# Nanobody substitutions against the tRNA-binding domain of phenylalanine–tRNA ligase

The target is the tRNA-binding domain of the phenylalanine–tRNA ligase beta subunit from Lactobacillus acidophilus.

Target sequence: EEGLKKLVVGKVIDCEGVEGTHLHLTHVDVGEDEPLQIVCGAPNVAAGELVIVALHGARIAGNEKIKKGKIRGIESYGMICGLQEIGFSDSVVPEEFADGIYVFPEDADVKPGQDVY

Starting nanobody, numbered sequentially along the chain: EVQLVESGGGVVQPGGSLRLSCAASGFTFRRYYMYWYRQAAGIERELIAYIYSADDIDYVDSVKGRFTISRDNSENTMYLQMNSLRAEDTGLYYCARPISPFFVVFDGGEENKHWGQGTLVTVSS

Backbone model:
């Protein structure tokens, strides 16, 4: 099957550290009726940010399931991406985003659910 | 190129111990969660433990108290100490790395992880 990618703009509604880890539990508005729960390990994830989300069911997320209740009991339904995850080389990625997710500027003309392409 | 190489498997009697190693190369090891999975004949791979750091570790219930995961970031190596081994622990043991240090994936999608080749553990009398 062709390598489909479902990359959309998301807005981080809330972001909370997961005790005993360096992970953050987030709920992200991706333009659907309910926000998606996404676990993110990036140091720069925070509520209010506009981010790139790989949706569950995309090729990247279609084979990924986090088992509920076996380890930590935390479900994640997508991935918040850095620029490297969407194909940019390290040499062109700004230092600000080299070790984290990409965050759209506050004045970016993008909406939750919008296709990043 | 990302490479993960497991070693330390073998044949052991019930109640015995083995220590597995996973040697990693081609990436910045300390940034990543690392996983141990196992696969018994005829079933899917199952996650058994993960580690990021000494204070960010977890196990599935079936191995808690018997298995200890650890890592040495200076040696780019992850370990699994397996004690009180049982026949049901028999299988191929794989180390794995997620696609991204930011993405935590606990089940077995091959496209979404880098895998080693596996090391065989046989627990039999």
């Amino acid at each position: 099957e062709e390598g489909l990618k479902k990359l959309v703009v998301g807005k981080v509604i809330d972001c909370e550290g997961v005790e005993g880890t360096h992970l953050h539990l987030t709920h992200v508005d991706v333009g659907e009726d309910e926000p998606l729960q996404i676990v993110c390990g990036a140091p720069n994830v925070a509520a209010g940010e506009l981010v790139i989300v790989a949706l569950h069911g995309a090729r990247i997320a279609g084979n990924e399931k986090i088992k509920k209740g076996k380890i930590r009991g935390i479900e994640s339904y997508g991935m918040i991406c850095g620029l490297q995850e969407i194909g940019f080389s390290d040499s062109v990625v700004p230092e600000e985003f080299a070790d984290g997710i990409y965050v759209f500027p506050e004045d970016a003309d993008v909406k939750p659910g919008q296709d990043v392409y | 190129e990302v490479q993960l190489v497991e070693s330390g498997g073998g044949v052991v009697q019930p109640g015995g111990s083995l220590r597995l190693s996973c040697a990693a190369s081609g990436f910045t090891f300390r940034r990543y969660y690392m996983y141990w999975y196992r696969q018994a004949a005829g079933i899917e791979r199952e996650l058994i433990a993960y580690i990021y750091s000494a204070d960010d570790i977890d196990y599935v219930d079936s191995v808690k108290g018997r298995f200890t995961i650890s890592r040495d970031n200076s040696e780019n190596t992850m370990y699994l100490q397996m004690n009180s081994l049982r026949a049901e622990d028999t299988g191929l043991y794989y180390c794995a790395r997620p696609i991204s240090p930011f993405f935590v994936v606990f089940d077995g999608g091959e496209e979404n992880k880098h895998w080693g080749q596996g090391t065989l553990v046989t627990v039999s009398s």

All structures and binding effects described here are computed predictions, and none has been measured in a laboratory.

## Y52Q+D56E+H114R

This variant leaves predicted binding about where it starts. In the binder's CDR2, Q52 gives up the tyrosine's contact with target H22, while E56 stays against T21 and H22 but loses the salt bridge to target R72. In CDR3, R114 makes a new salt bridge with target E64. The gains and losses may simply cancel, and the starting design remains the running best.

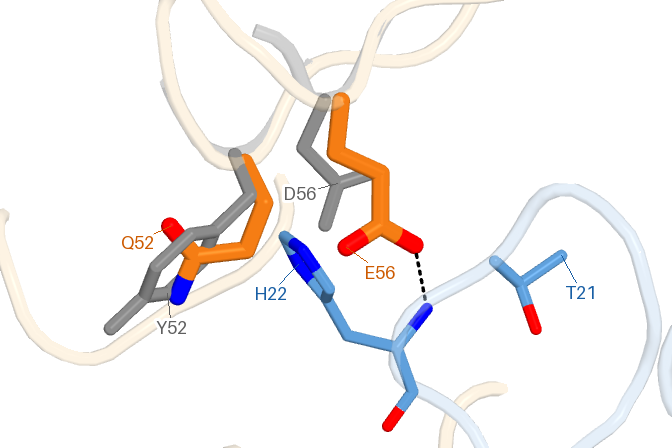
D56E and Y52Q beside target T21 and H22, with the old binder laid onto the new pose, old side chains gray, new ones orange and target residues blue. These views use one predicted model apiece and draw its polar contacts as dashes; the text counts only contacts that most of the models share.

## R31G+F102N+F103Y

The modelled interaction is essentially unchanged. G31 cannot keep the salt bridge to target D99. N102 retains the backbone hydrogen bond with target G41 and bonds to E85, but sheds most of the phenylalanine's packing. Y103 may compensate: it still lies on target G78 and M79, and now also meets I66 and hydrogen-bonds to the K67 backbone. None of the three is kept.

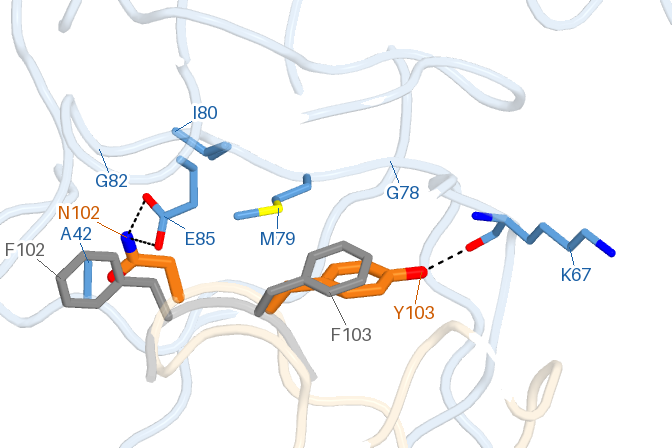
F102N and F103Y with target A42, K67, G78, M79 and E85.

## Y33Q+F102N+F103R

Predicted binding again matches the start, which stays in place. Q33 only grazes target H22, where the tyrosine both packs and hydrogen-bonds. N102 bonds to target E85, and R103 keeps contact with M79 but not G78. The nanobody also shifts, pairing its R30 and R31 with target D99 and D90, so new salt bridges may offset the loss of aromatic surface.

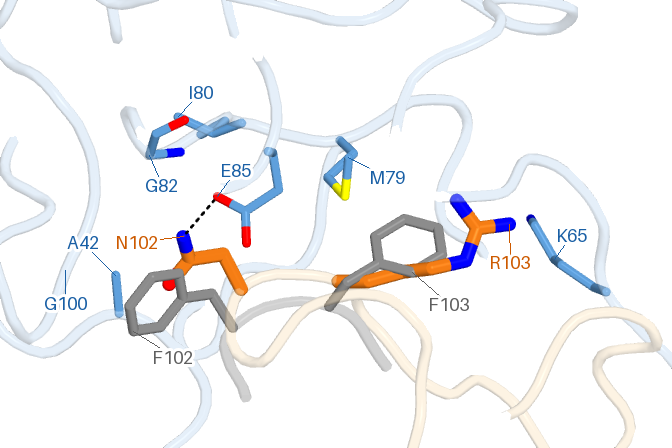
F102N and F103R with target A42, K65, M79, E85 and G100.

## F102Q+F103H+V104D

This is a poorer predicted binder, and it cannot be placed reliably on the target. In the running best, these CDR3 residues form a hydrophobic stretch covering target A42, I101, M79 and L23. Making the whole stretch polar, with a charge where valine meets L23, probably costs too much nonpolar packing, though no single substitution can be blamed.

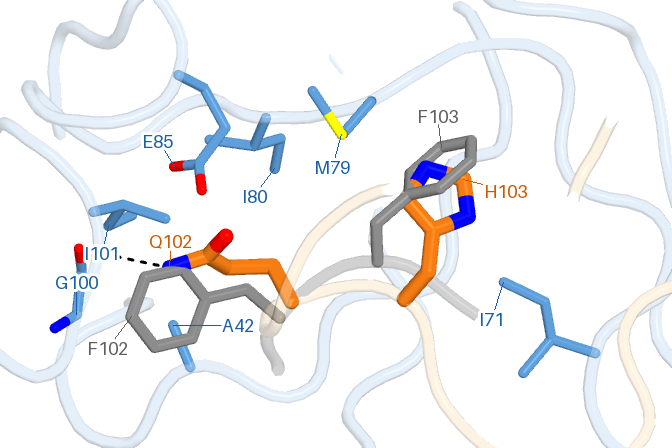
F102Q and F103H with target A42, I71, M79, E85 and I101.

## I99P+F102N

The pair makes no appreciable difference to the modelled interaction and is set aside. In a shifted pose, binder P99 gains contact with target E64, and N102 trades much of the ring's packing for hydrogen bonds to target E85 and the G100 backbone. Asparagine at 102 has now appeared with different partners and no net penalty, perhaps because E85 offers its amide a ready acceptor.

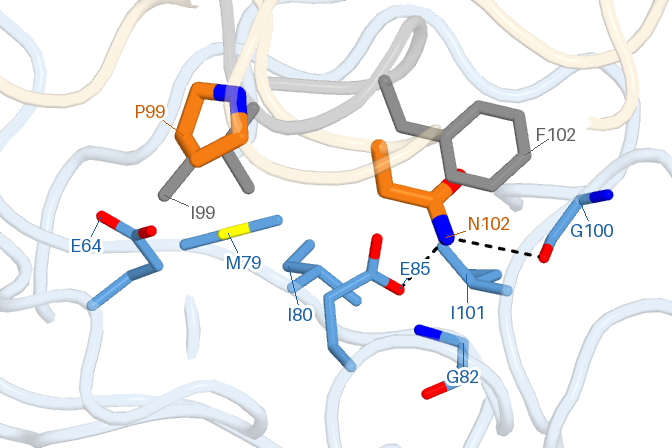
F102N and I99P with target E64, M79, E85, G100 and I101.

## D56E+V105T+G109N

Predicted binding holds level, so the start is still the running best. Binder T105 now rests against target G69 and I71, and N109 hydrogen-bonds to the target K68 backbone, both from positions that had no steady contact. Against that, the salt bridges from binder positions 56 and 31 to target R72 and D99 disappear. Extra CDR3 contact brings no net gain here.

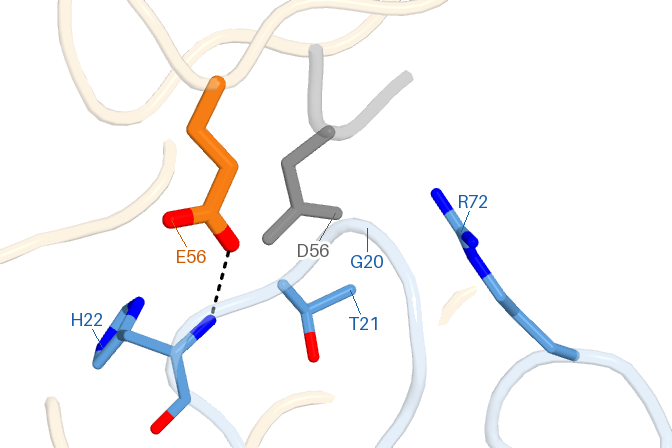
D56E with target G20, T21, H22 and R72.

## S100N+V104M

The modelled interaction gets weaker, and no dependable pose emerges. In the running best, binder S100 hydrogen-bonds to target E85 and V104 sits against target L23. Both replacements keep the general chemistry but add bulk, which suggests that at least one of these sites has little room to spare.

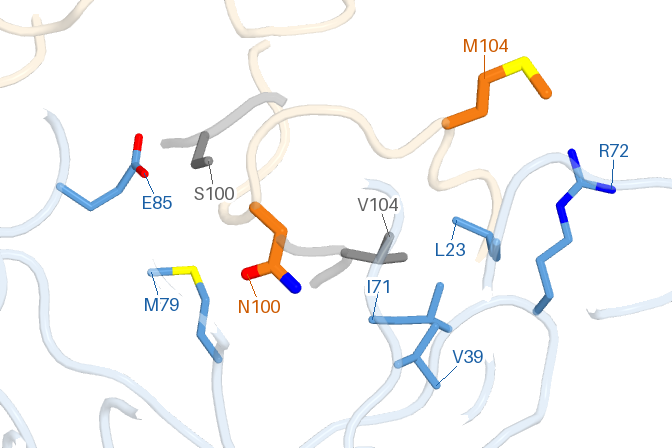
S100N and V104M with target L23, V39, I71, M79 and E85.

## R31H+G109H

This variant is a better predicted binder and becomes the running best. The histidines' own contacts hardly explain why: H31 exchanges a salt bridge with target D99 for a glancing touch, and H109 only brushes target K67 and K68. Elsewhere, binder D56, D58 and S100 gain packing against target H22, R72 and M79, respectively. The benefit may be indirect, through the way the loops settle.

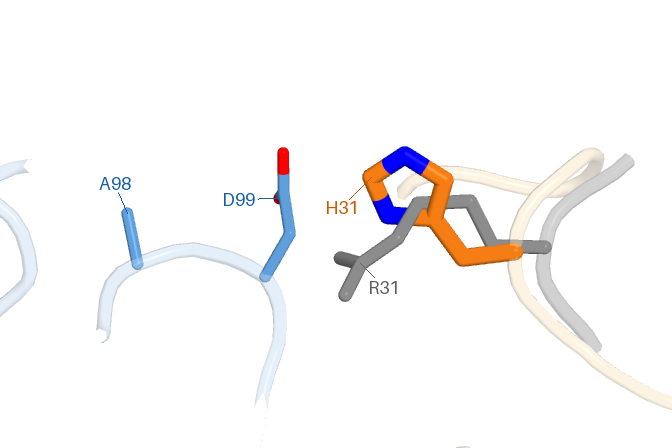
R31H with target A98 and D99.

## E111D+H114R

Against the new running best, the modelled interaction weakens. Binder D111 preserves the packing and salt bridge with target K67, and R114 adds a salt bridge to target E64, so the local contacts do not account for the decline. A possible cost lies in CDR2, where binder D56 loses its packing and a hydrogen bond with target H22.

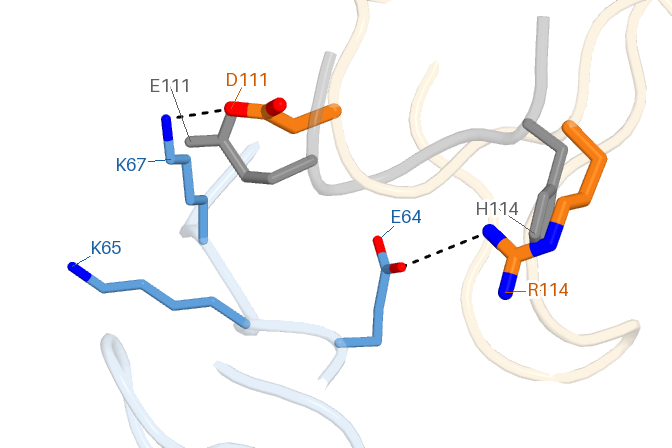
E111D and H114R with target E64, K65 and K67.

## H31R+F106D+E111D

The result is an equally good predicted binder, and the running best stands. R31 now pairs with target E85, and D111 holds on to target K67. D106 keeps the phenylalanine's backbone hydrogen bond with target K70 and its contact with I71, while replacing packing on R72 with a hydrogen bond to that residue's backbone. The ring at binder position 106 therefore looks dispensable.

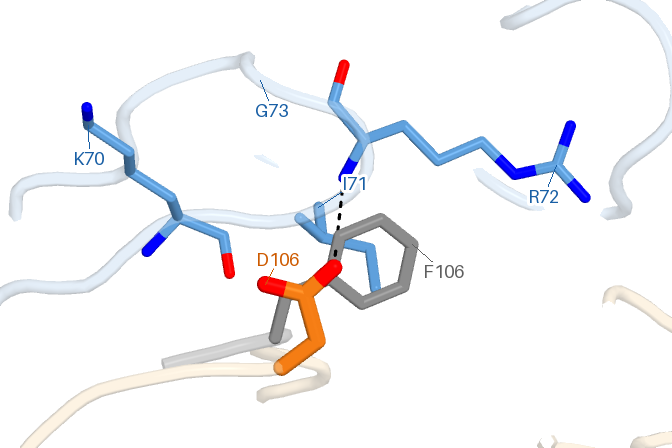
F106D with target K70, I71, R72 and G73.

## Y33T+D56N

This is a far poorer predicted binder, with no trustworthy placement. Both original residues hold the same target loop: Y33 bonds to the H22 backbone and leans on L23, while D56 packs against T21 and H22 and hydrogen-bonds to the latter. Threonine lacks the tyrosine's reach, and asparagine removes a negative charge near target R72. Together they plausibly release this side of the interface.

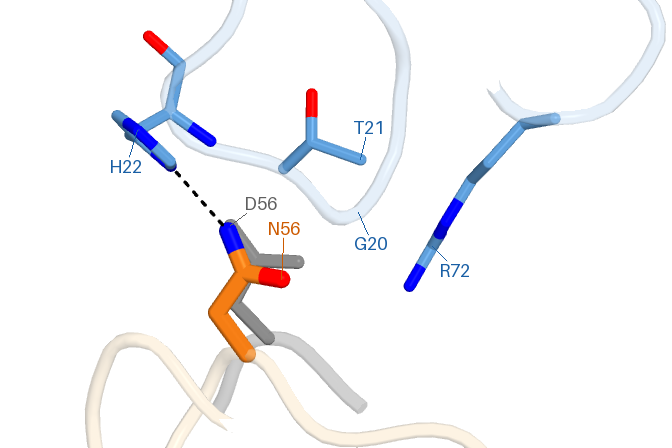
D56N with target G20, T21, H22 and R72.

## H31R+V105S+E111D

Here the modelled interaction gets weaker. R31 recovers its salt bridge with target D99, and D111 keeps the one with K67. However, binder S105 only skims target G69, K70 and I71, whereas valine packs against G69, and binder D107 loses its G69 contact too. Since H31R+E111D is neutral alongside F106D, suspicion falls on the serine, although F106D could have masked a cost in that variant.

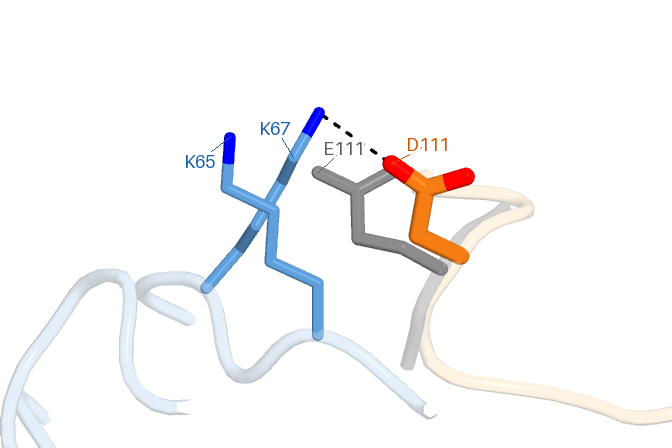
E111D with target K65 and K67.

## D56E+F106D+H114R

The modelled interaction gets stronger, and all three substitutions join R31H+G109H in the running best. E56 maintains the hydrogen bonds to target H22. D106 keeps the backbone pairing with target K70 and adds a bond to the R72 backbone, while R114 turns a marginal contact with target E64 into a salt bridge. An acid beside a basic stretch and a base beside a glutamate make chemical sense. Still, each substitution has appeared before without a gain, so the benefit seems to depend on context.

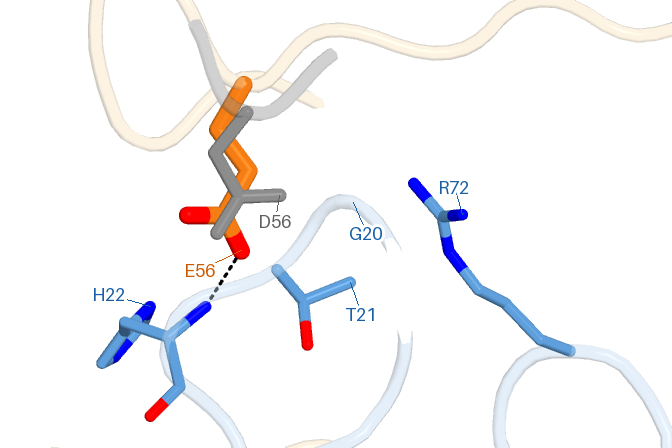
D56E with target G20, T21, H22 and R72.

## E56K+F102M+D107E

This variant is a much poorer predicted binder, and its pose is uncertain. K56 reverses the charge of a side chain that bonds to target H22 and lies near R72. M102 removes the ring that covers target A42 and D99 through I101, and E107 lengthens an aspartate that bonds to the target K70 backbone. Because earlier variants tolerate losing F102, the charge reversal is a reasonable suspect, but it is not tested alone.

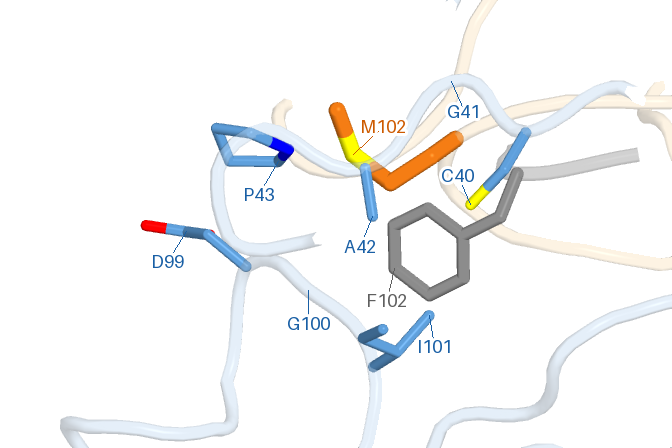
F102M with target G41, A42, D99, G100 and I101.

## E56Y+I99F+H109Y

The modelled interaction weakens sharply, leaving no reliable pose to inspect. In the running best, binder E56 hydrogen-bonds to target H22, I99 lies against target E64, and H109 against target K67. Larger aromatic groups may crowd these largely polar sites, and position 56 again loses its carboxylate.

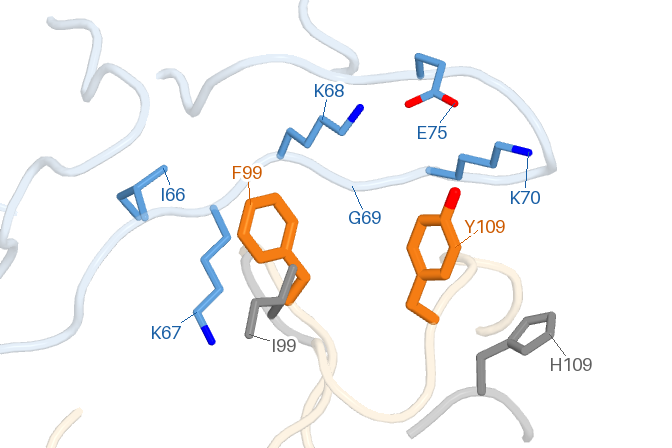
I99F and H109Y with target I66, K67, K68, G69 and K70, the old binder laid onto the new pose.

## H31N+D58E+I99K

Predicted binding is far poorer, and the nanobody finds no convincing placement. Binder H31 has only a faint contact with target D99 to lose. D58, however, forms a salt bridge with target R72 that an extra methylene could misalign. K99 might seem a natural partner for target E64, but target I60 and I66 are also nearby and may suit isoleucine better. Without a pose, both explanations remain tentative.

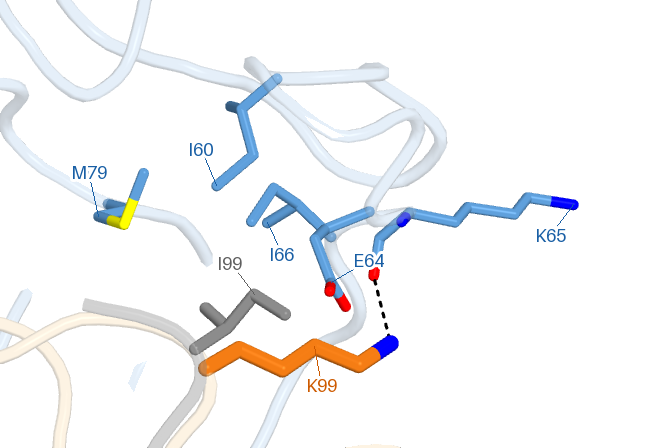
I99K with target I60, E64, K65, I66 and M79.

## E56D+D106F+H109N

The modelled interaction becomes much weaker, although the contacts change surprisingly little. D56 still bonds to target H22, and N109 still touches target K67. F106 keeps the backbone pairing with target K70 and gains L23, but loses the bond to the R72 backbone. Binder Y50 and V104 also come away from target I71. These changes do not readily explain so large a drop, but the result favors keeping E56, D106 and H109 as a set.

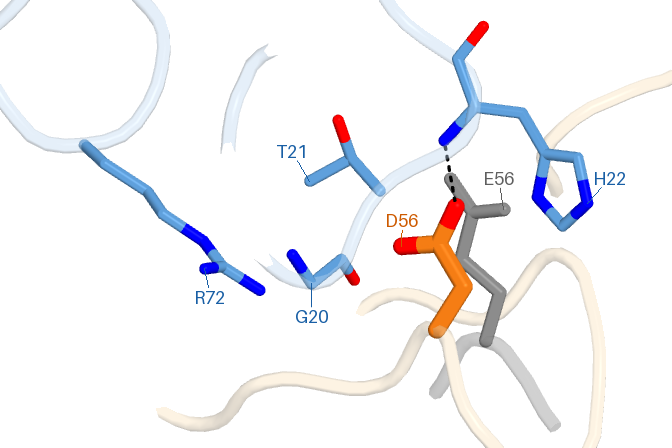
E56D with target G20, T21, H22 and R72.

## H31R+Y52Q+E111D

This is a better predicted binder, and all three substitutions are kept. D111 forms a salt bridge with target K67, where E111 in the running best only packs against K65 and K67. R31 merely grazes target A98 and D99, and Q52 lets go of target H22. Meanwhile, binder F102 gains packing on target G41, and F103 and V105 on target I71. Closer seating of CDR3 may outweigh the looser hold around target H22.

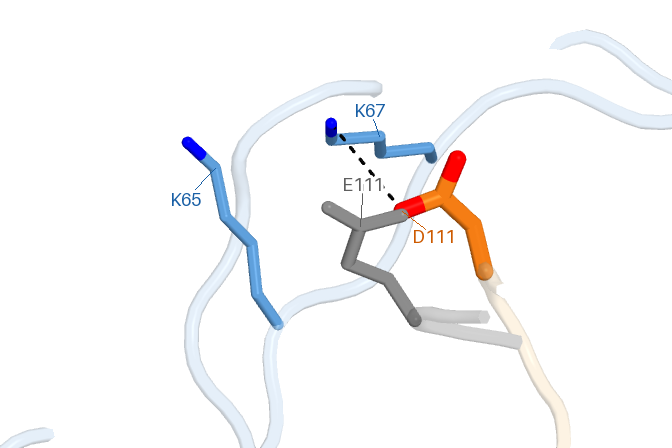
E111D with target K65 and K67.

## Y52Q+D56E+F106D+G109H+E111D+H114R

That last variant is the overall best and a far better predicted binder than the start, with a confidently modelled interface. Position 31 has returned to arginine, leaving these six substitutions.

Final sequence: EVQLVESGGGVVQPGGSLRLSCAASGFTFRRYYMYWYRQAAGIERELIAYIQSADEIDYVDSVKGRFTISRDNSENTMYLQMNSLRAEDTGLYYCARPISPFFVVDDGHEDNKRWGQGTLVTVSS

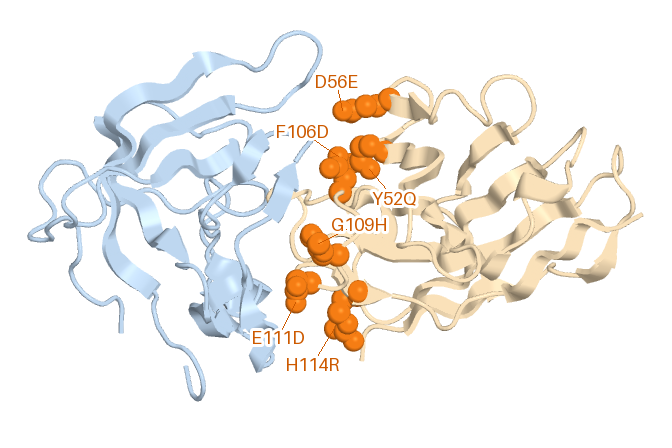
The whole final complex, with the target pale blue, the binder pale orange and side chains that differ from the start as orange spheres.

## What this target wants from a binder

The predictions favor an interface carried mainly by CDR3, with a hydrophobic center. Binder F102 lies on target G41, A42, D99 and G100 and pairs its backbone with G41. F103 covers target I66, I71, G78 and M79. Branched aliphatic residues fill in around them: I99 against target E64 and I66, V104 against L23, and V105 against G69 and I71. The small S100 sits by target E85. Variants with asparagine at 102, or tyrosine or arginine at 103, hold level but bring no predicted gain.

Around that center, the models favor backbone hydrogen bonds and complementary charges. Binder D106 and D107 bond to the target backbone at K70, D106 also at R72, and N112 at K67. Binder D111 pairs with target K67, and R114 with target E64. Outside CDR3, binder Y50 hydrogen-bonds to target R72. An acid at binder position 56 also looks worth keeping, since every variant without one is a far poorer predicted binder, though each carries other substitutions.

The predictions argue against making binder positions 102 to 104 all polar, enlarging 100 and 104 together, and combinations that shrink Y33 to threonine, put serine at 105, or place lysine or phenylalanine at 99. They also favor judging substitutions in context: E111D+H114R weakens the modelled interaction in one background, yet both belong to the best design.